Scientist: The target is a DUF1311 domain-containing protein from Rhizobium: MRRIILATFACVISGNAHADYREEIHNLAIQVNNATYSSLTTAYICRNVAGIDTYLKVRQKVEAVMARLSSDADLVRETIGSWETQLQKNRRYKNLGVTEKECTDALSDRDRKLDAAFNAMLDIRGDR

The starting minibinder is: QITIDDFIALIEQFKETKDSDLLKKAFQAIPALADEYDPADIFNLIIMLLQLYRFSSDGDLNDEEIKQYSDSIIDFAERIKEKKKQ

Folding the sequences together gives this model.
């Protein structure tokens, strides 16, 4: 399966380019939102193993990513605040018994996915 | 083709019926808006819609909270619609 695949490039009509852009903006916005939510959730679940400083760093990164992409900084702060409120209320996250290795692996995986989605969004928007 | 008025109508119907399929349709409408509206505004619509979807699906919102979240989405959608007219 390590064959070099030669792509025959068919001419793409400009309408198709707009359809790809529309779908990419939509999908990447969902991916970024899911990645930020999953990162914060993982940091919360892991707060007793990975520490509160790690949680605060993840929250700061989540806010920075969302604020970079949003037209409304107040919405970003309110959204993260509501996520934190729901995490604190949710009893399923209070006694999960996670290990240090599980947390290290999960935090790293979430961060990688967040960076990938964020950078892809910056690229498609031309915001580099 | 699907317009921002169609999106608003879906959220209005969700507010009345609480039928989660209407939120799924609202998500499906967003790509049609992405060419017409600023990507930062589209990002905000997705933030608000995902928050409504997640919390309503989990049973975390009472009827008044559903109305408030839905009205916030509608109000934001109306504001970006009016901004574009100018």

All structures and effects here are computed predictions, not binding measurements.

What does L50F, in the binder's third helix, do?

Colleague: It is predicted to impair binding severely. L50 rests against target N33, and the larger ring also reaches N34 and Y37. Elsewhere, binder P39, D41 and I46 lose contacts with target R125, S71 and I30, respectively, suggesting that the bulk shifts the helix.

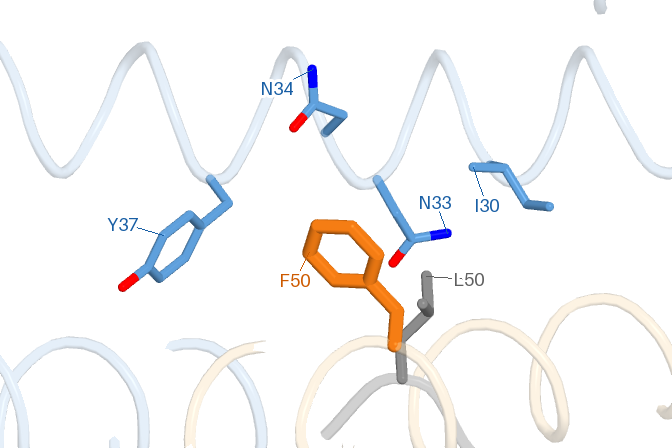
L50F, with the old side chain gray, the new one orange, and target I30, N33, N34 and Y37 blue. Here and below, any dashes link polar atoms that lie close in one sampled model; the text follows the consensus of the predictions, so the two can differ.

Scientist: And F43L, in the same helix?

Colleague: Predicted binding is greatly impaired. F43 spans target A29, V32, M66, L69 and S70, a mostly hydrophobic patch. Leucine keeps only A29 and L69, so it probably covers too little of that surface.

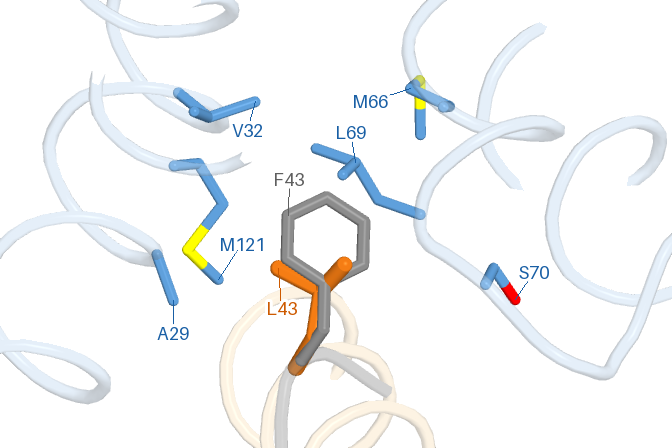
F43L beside target A29, V32, M66, L69 and S70.

Scientist: How does F27Y+D35A fare, in the second helix?

Colleague: The pair is predicted to impair binding. Alanine gives up D35's hydrogen bond to target H18 and salt bridge with R22. F27 only grazes target H26, whereas tyrosine meets target F9. Losing the charge may be the cost, but the changes aren't separated.

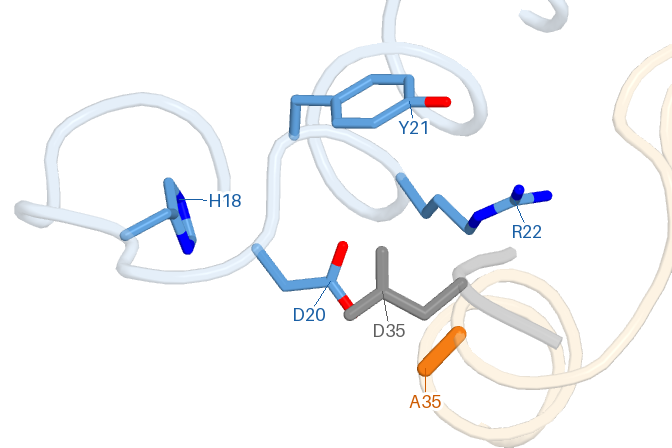
D35A near target H18 and R22.

Scientist: What about R54M, late in the third helix?

Colleague: A large impairment of binding is predicted. R54 hydrogen-bonds to target N33 and N34 and lies against Y37. Methionine cannot donate those bonds, a plausible cause, though this candidate cannot be placed reliably enough to read its contacts.

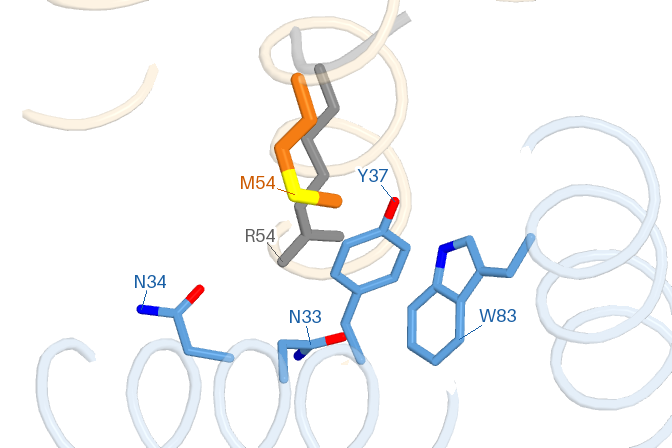
R54M with target N33, N34, Y37 and W83.

Scientist: What happens with F43A?

Colleague: It is predicted to impair binding sharply. No dependable arrangement of the complex emerges, but a methyl group presumably cannot replace the ring against target A29, V32, M66 and L69.

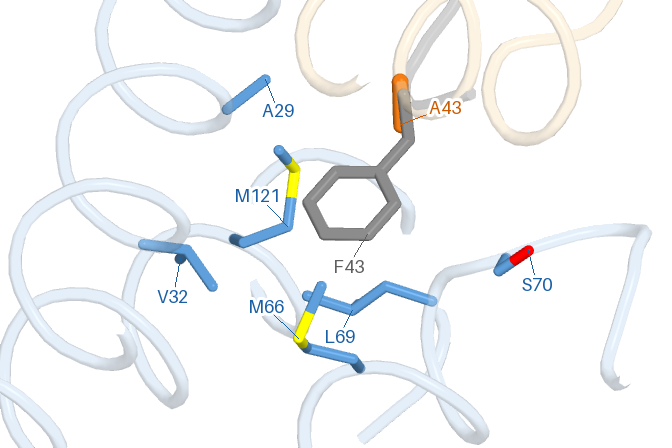
F43A laid onto the earlier design's pose, by target A29, V32, M66 and L69.

Scientist: And A34Q, in the second helix?

Colleague: This change is predicted to improve binding, making the candidate our reference, the design that further changes build on. Glutamine touches target R22 and I25, as alanine does. Its longer, polar side chain may suit the arginine's surroundings, but the contacts don't explain the gain; binder D35 even loses its hydrogen bond to target H18.

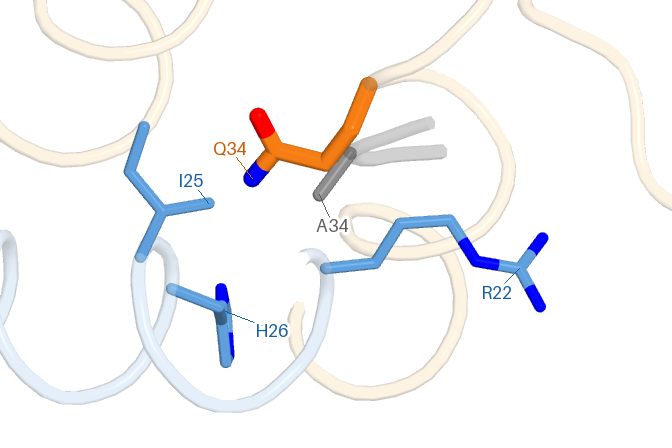
A34Q beside target R22, I25 and H26.

Scientist: What does N44H do in the third helix?

Colleague: Binding is predicted to be heavily impaired. N44 hydrogen-bonds to target S70 and S71. Histidine keeps the S70 bond and reaches V76, but drops the S71 bond. Binder I46 and M48 also part from target I30 and L75, so the ring may fit awkwardly in this reference.

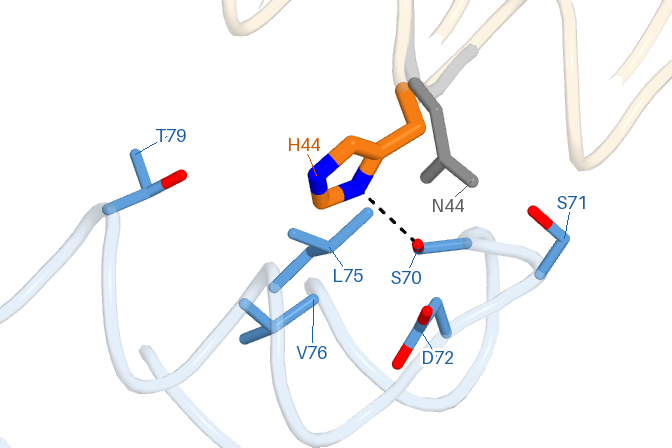
N44H among target S70, S71, L75 and V76.

Scientist: How about P31K+I47V, one in each of those helices?

Colleague: Together they are predicted to improve binding, and both enter the reference. Lysine retains proline's contacts with target E23 and H26 and adds a salt bridge to E23. The smaller valine still meets target M66 and T79. Binder F76 and R79 also engage target L75 and D72. Charge pairing may help, though neither change can take sole credit.

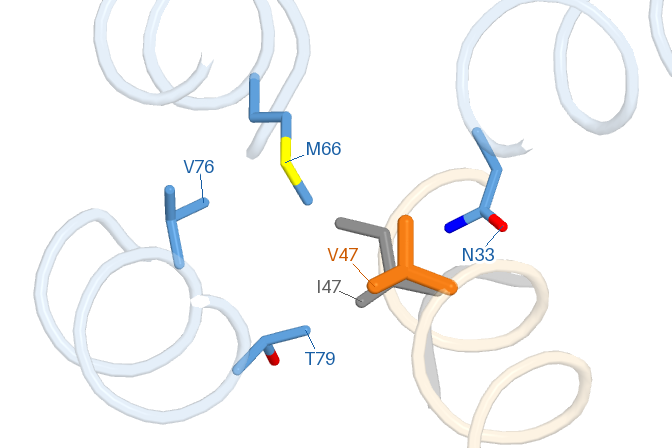
I47V with target N33, M66, V76 and T79.

Scientist: And D41W, early in the third helix?

Colleague: That is predicted to impair binding substantially. D41 hydrogen-bonds to S71 in a target loop, which tryptophan merely brushes. Binder N44 loses its S71 bond too, suggesting that the bulky ring unsettles this polar cluster.

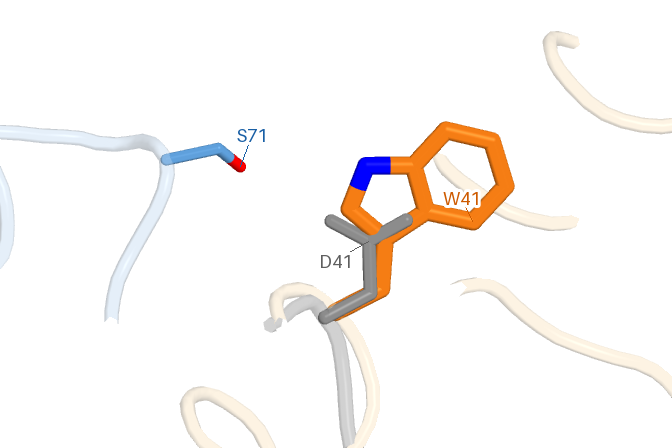
D41W next to target S71.

Scientist: What comes of N44H+Q51N?

Colleague: Predicted binding is essentially unchanged. Histidine again gives up the bond to target S71 while touching L75 and V76. Farther along the helix, asparagine preserves Q51's hydrogen bond to target W83 and adds one to S82. The reference stays.

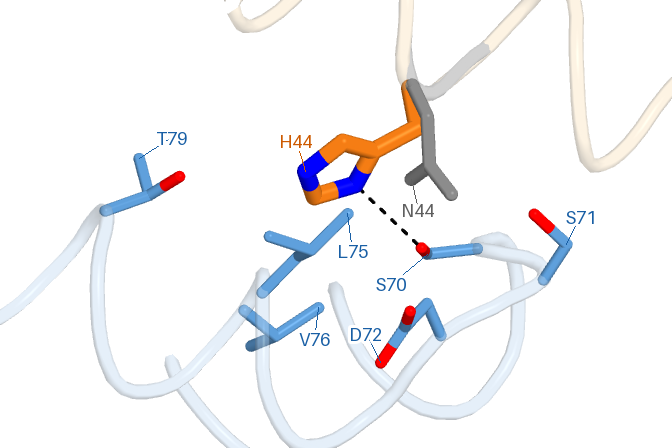
N44H beside target S70, S71, L75 and V76.

Scientist: And K31I+Q51T?

Colleague: It leaves predicted binding about level, so neither change is kept. Isoleucine touches target H26 but loses the E23 salt bridge; threonine still hydrogen-bonds to target W83, with less packing. That salt bridge therefore seems dispensable, at least in this combination.

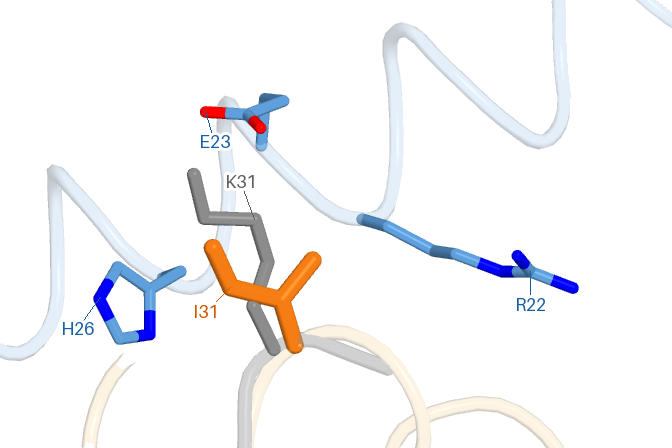
K31I near target R22, E23 and H26.

Scientist: What about M48I, midway along the third helix?

Colleague: No appreciable effect on binding is predicted. Both side chains lie against target L75, which apparently accepts either hydrophobic shape. The reference retains methionine.

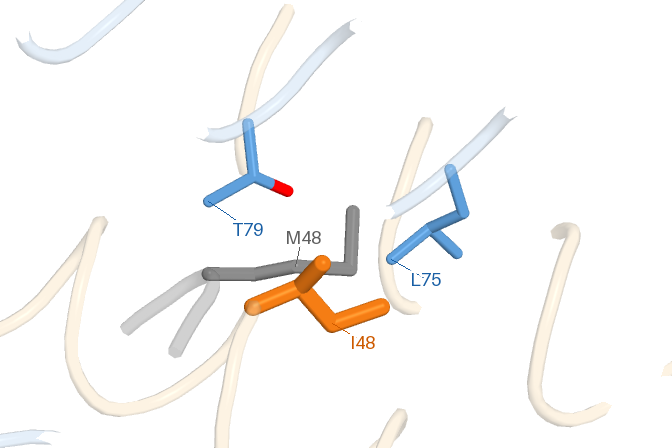
M48I with target L75 and T79.

Scientist: How does A40V+F43Y do?

Colleague: This candidate is predicted to impair binding. Valine keeps alanine's contact with target S70 but not S71, and tyrosine loses phenylalanine's contact with target V32. Binder D41 and N44 both lose their bonds to S71. Branching beside the loop or a hydroxyl in the hydrophobic patch could be responsible.

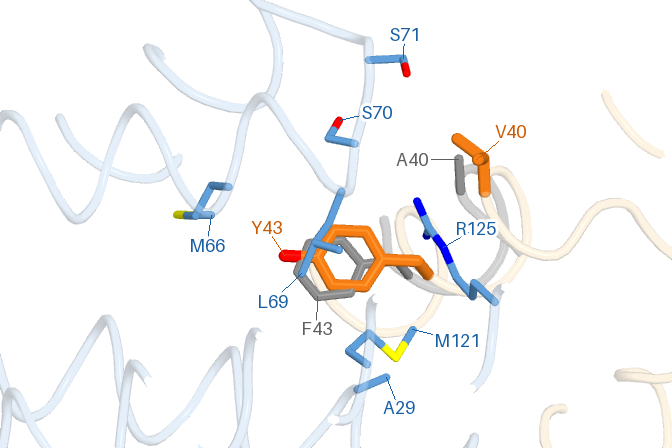
A40V+F43Y by target A29, M66, L69, S70 and S71.

Scientist: And K31V+Q34R, in the second helix?

Colleague: Impaired binding is the prediction. Valine forfeits the salt bridge to target E23 and scarcely reaches H26. Arginine trades target I25 for E23 and forms a backbone hydrogen bond with R22. A positive charge near R22 may be unfavorable, but its effect isn't isolated.

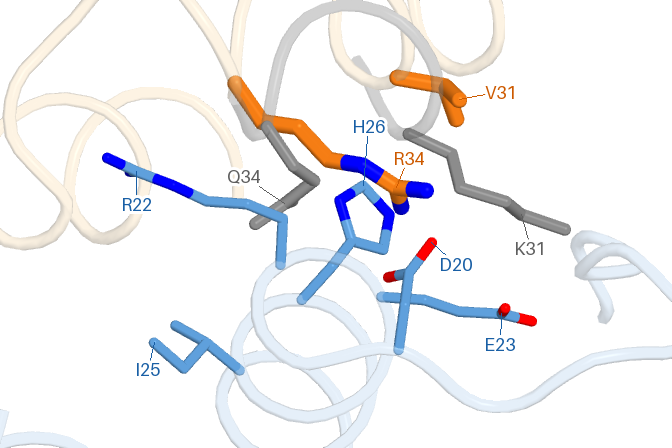
K31V+Q34R with target R22, E23, I25 and H26.

Scientist: What does Q34V+A40Q give?

Colleague: It is predicted to impair binding. Both positions keep their target partners, with V34 adding Y21 and Q40 adding L69, while binder F76 leaves target L75. These contacts offer no clear explanation; touching more residues need not mean a better fit.

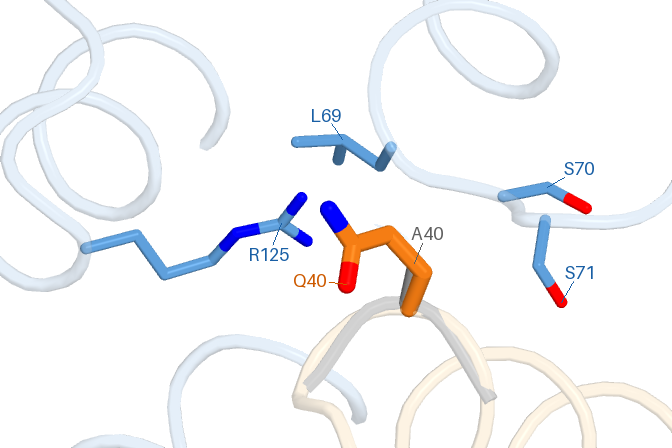
A40Q near target L69, S70, S71 and R125.

Scientist: What about N44H alone, on the current reference?

Colleague: Predicted binding holds about steady, and asparagine stays. Histidine again bonds to target S70, loses S71 and touches L75 and V76. Since the same change is costly before P31K+I47V, its effect appears to depend on the surrounding binder. It also shows that Q51N isn't needed to compensate.

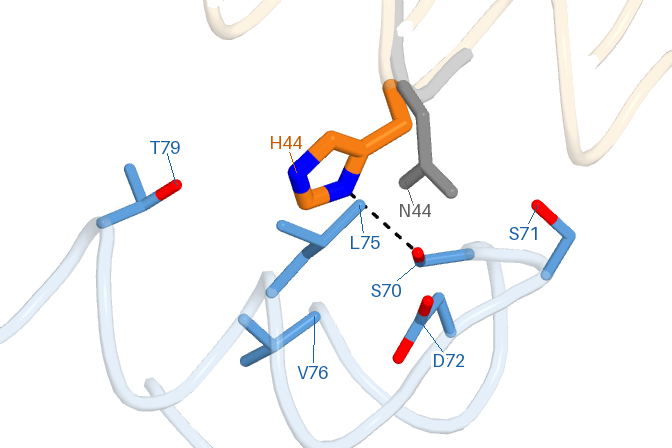
N44H with target S70, S71, L75 and V76.

Scientist: And L50A+D58Q, both in the third helix?

Colleague: The pair is predicted to improve binding and joins the reference. L50 contacts target I30 and N33, whereas alanine just skims N33. Glutamine replaces D58's salt bridge to target R92 with a hydrogen bond. Given L50F, less bulk may let the helix settle, though either change could supply the gain.

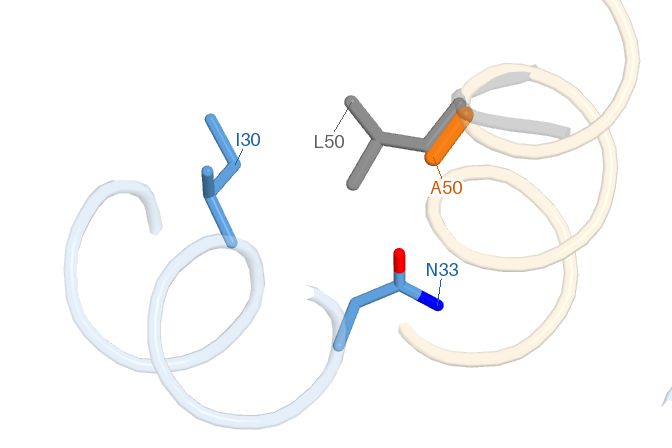
L50A beside target I30 and N33.

Scientist: Which design is best overall?

Colleague: The one carrying P31K+A34Q+I47V+L50A+D58Q. These changes are predicted to improve binding greatly over the start, and the interface is modelled with confidence. Its sequence is: QITIDDFIALIEQFKETKDSDLLKKAFQAIKALQDEYDPADIFNLIVMLAQLYRFSSQGDLNDEEIKQYSDSIIDFAERIKEKKKQ

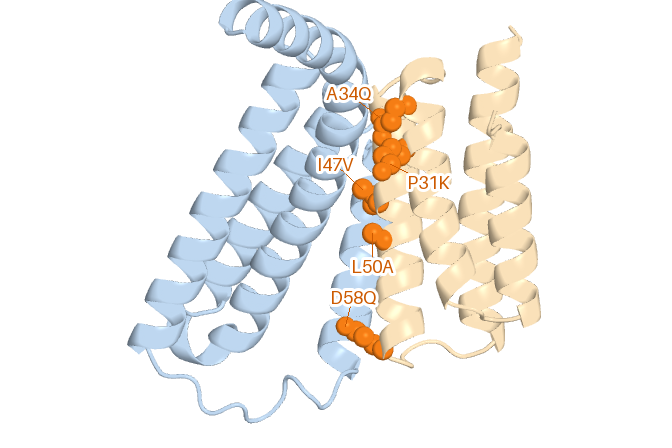
The final complex, with the target pale blue, the binder pale orange and side chains differing from the start as orange spheres.

Scientist: So what does this target want from a binder?

Colleague: The predictions favor a third helix with phenylalanine at 43, covering the hydrophobic patch around target V32 and M66, and arginine at 54, bonding to target N33 and N34. Small A40 and polar D41 and N44 suit the target's S70–S71 loop. Hydrophobic side chains at binder 47 and 48 meet target M66 and L75, while several polar residues at 51 can bond to target W83.

On the flanks, they favor glutamine at binder 34 and aspartate at 35, both facing target R22. Binder K31 with V47, and A50 with Q58, are supported only as pairs.

They argue against shrinking binder F43, replacing R54 with methionine, or placing large rings at 41 or 50. Larger residues at 40 are suspect, though seen only in combinations, and histidine at 44 is at best neutral.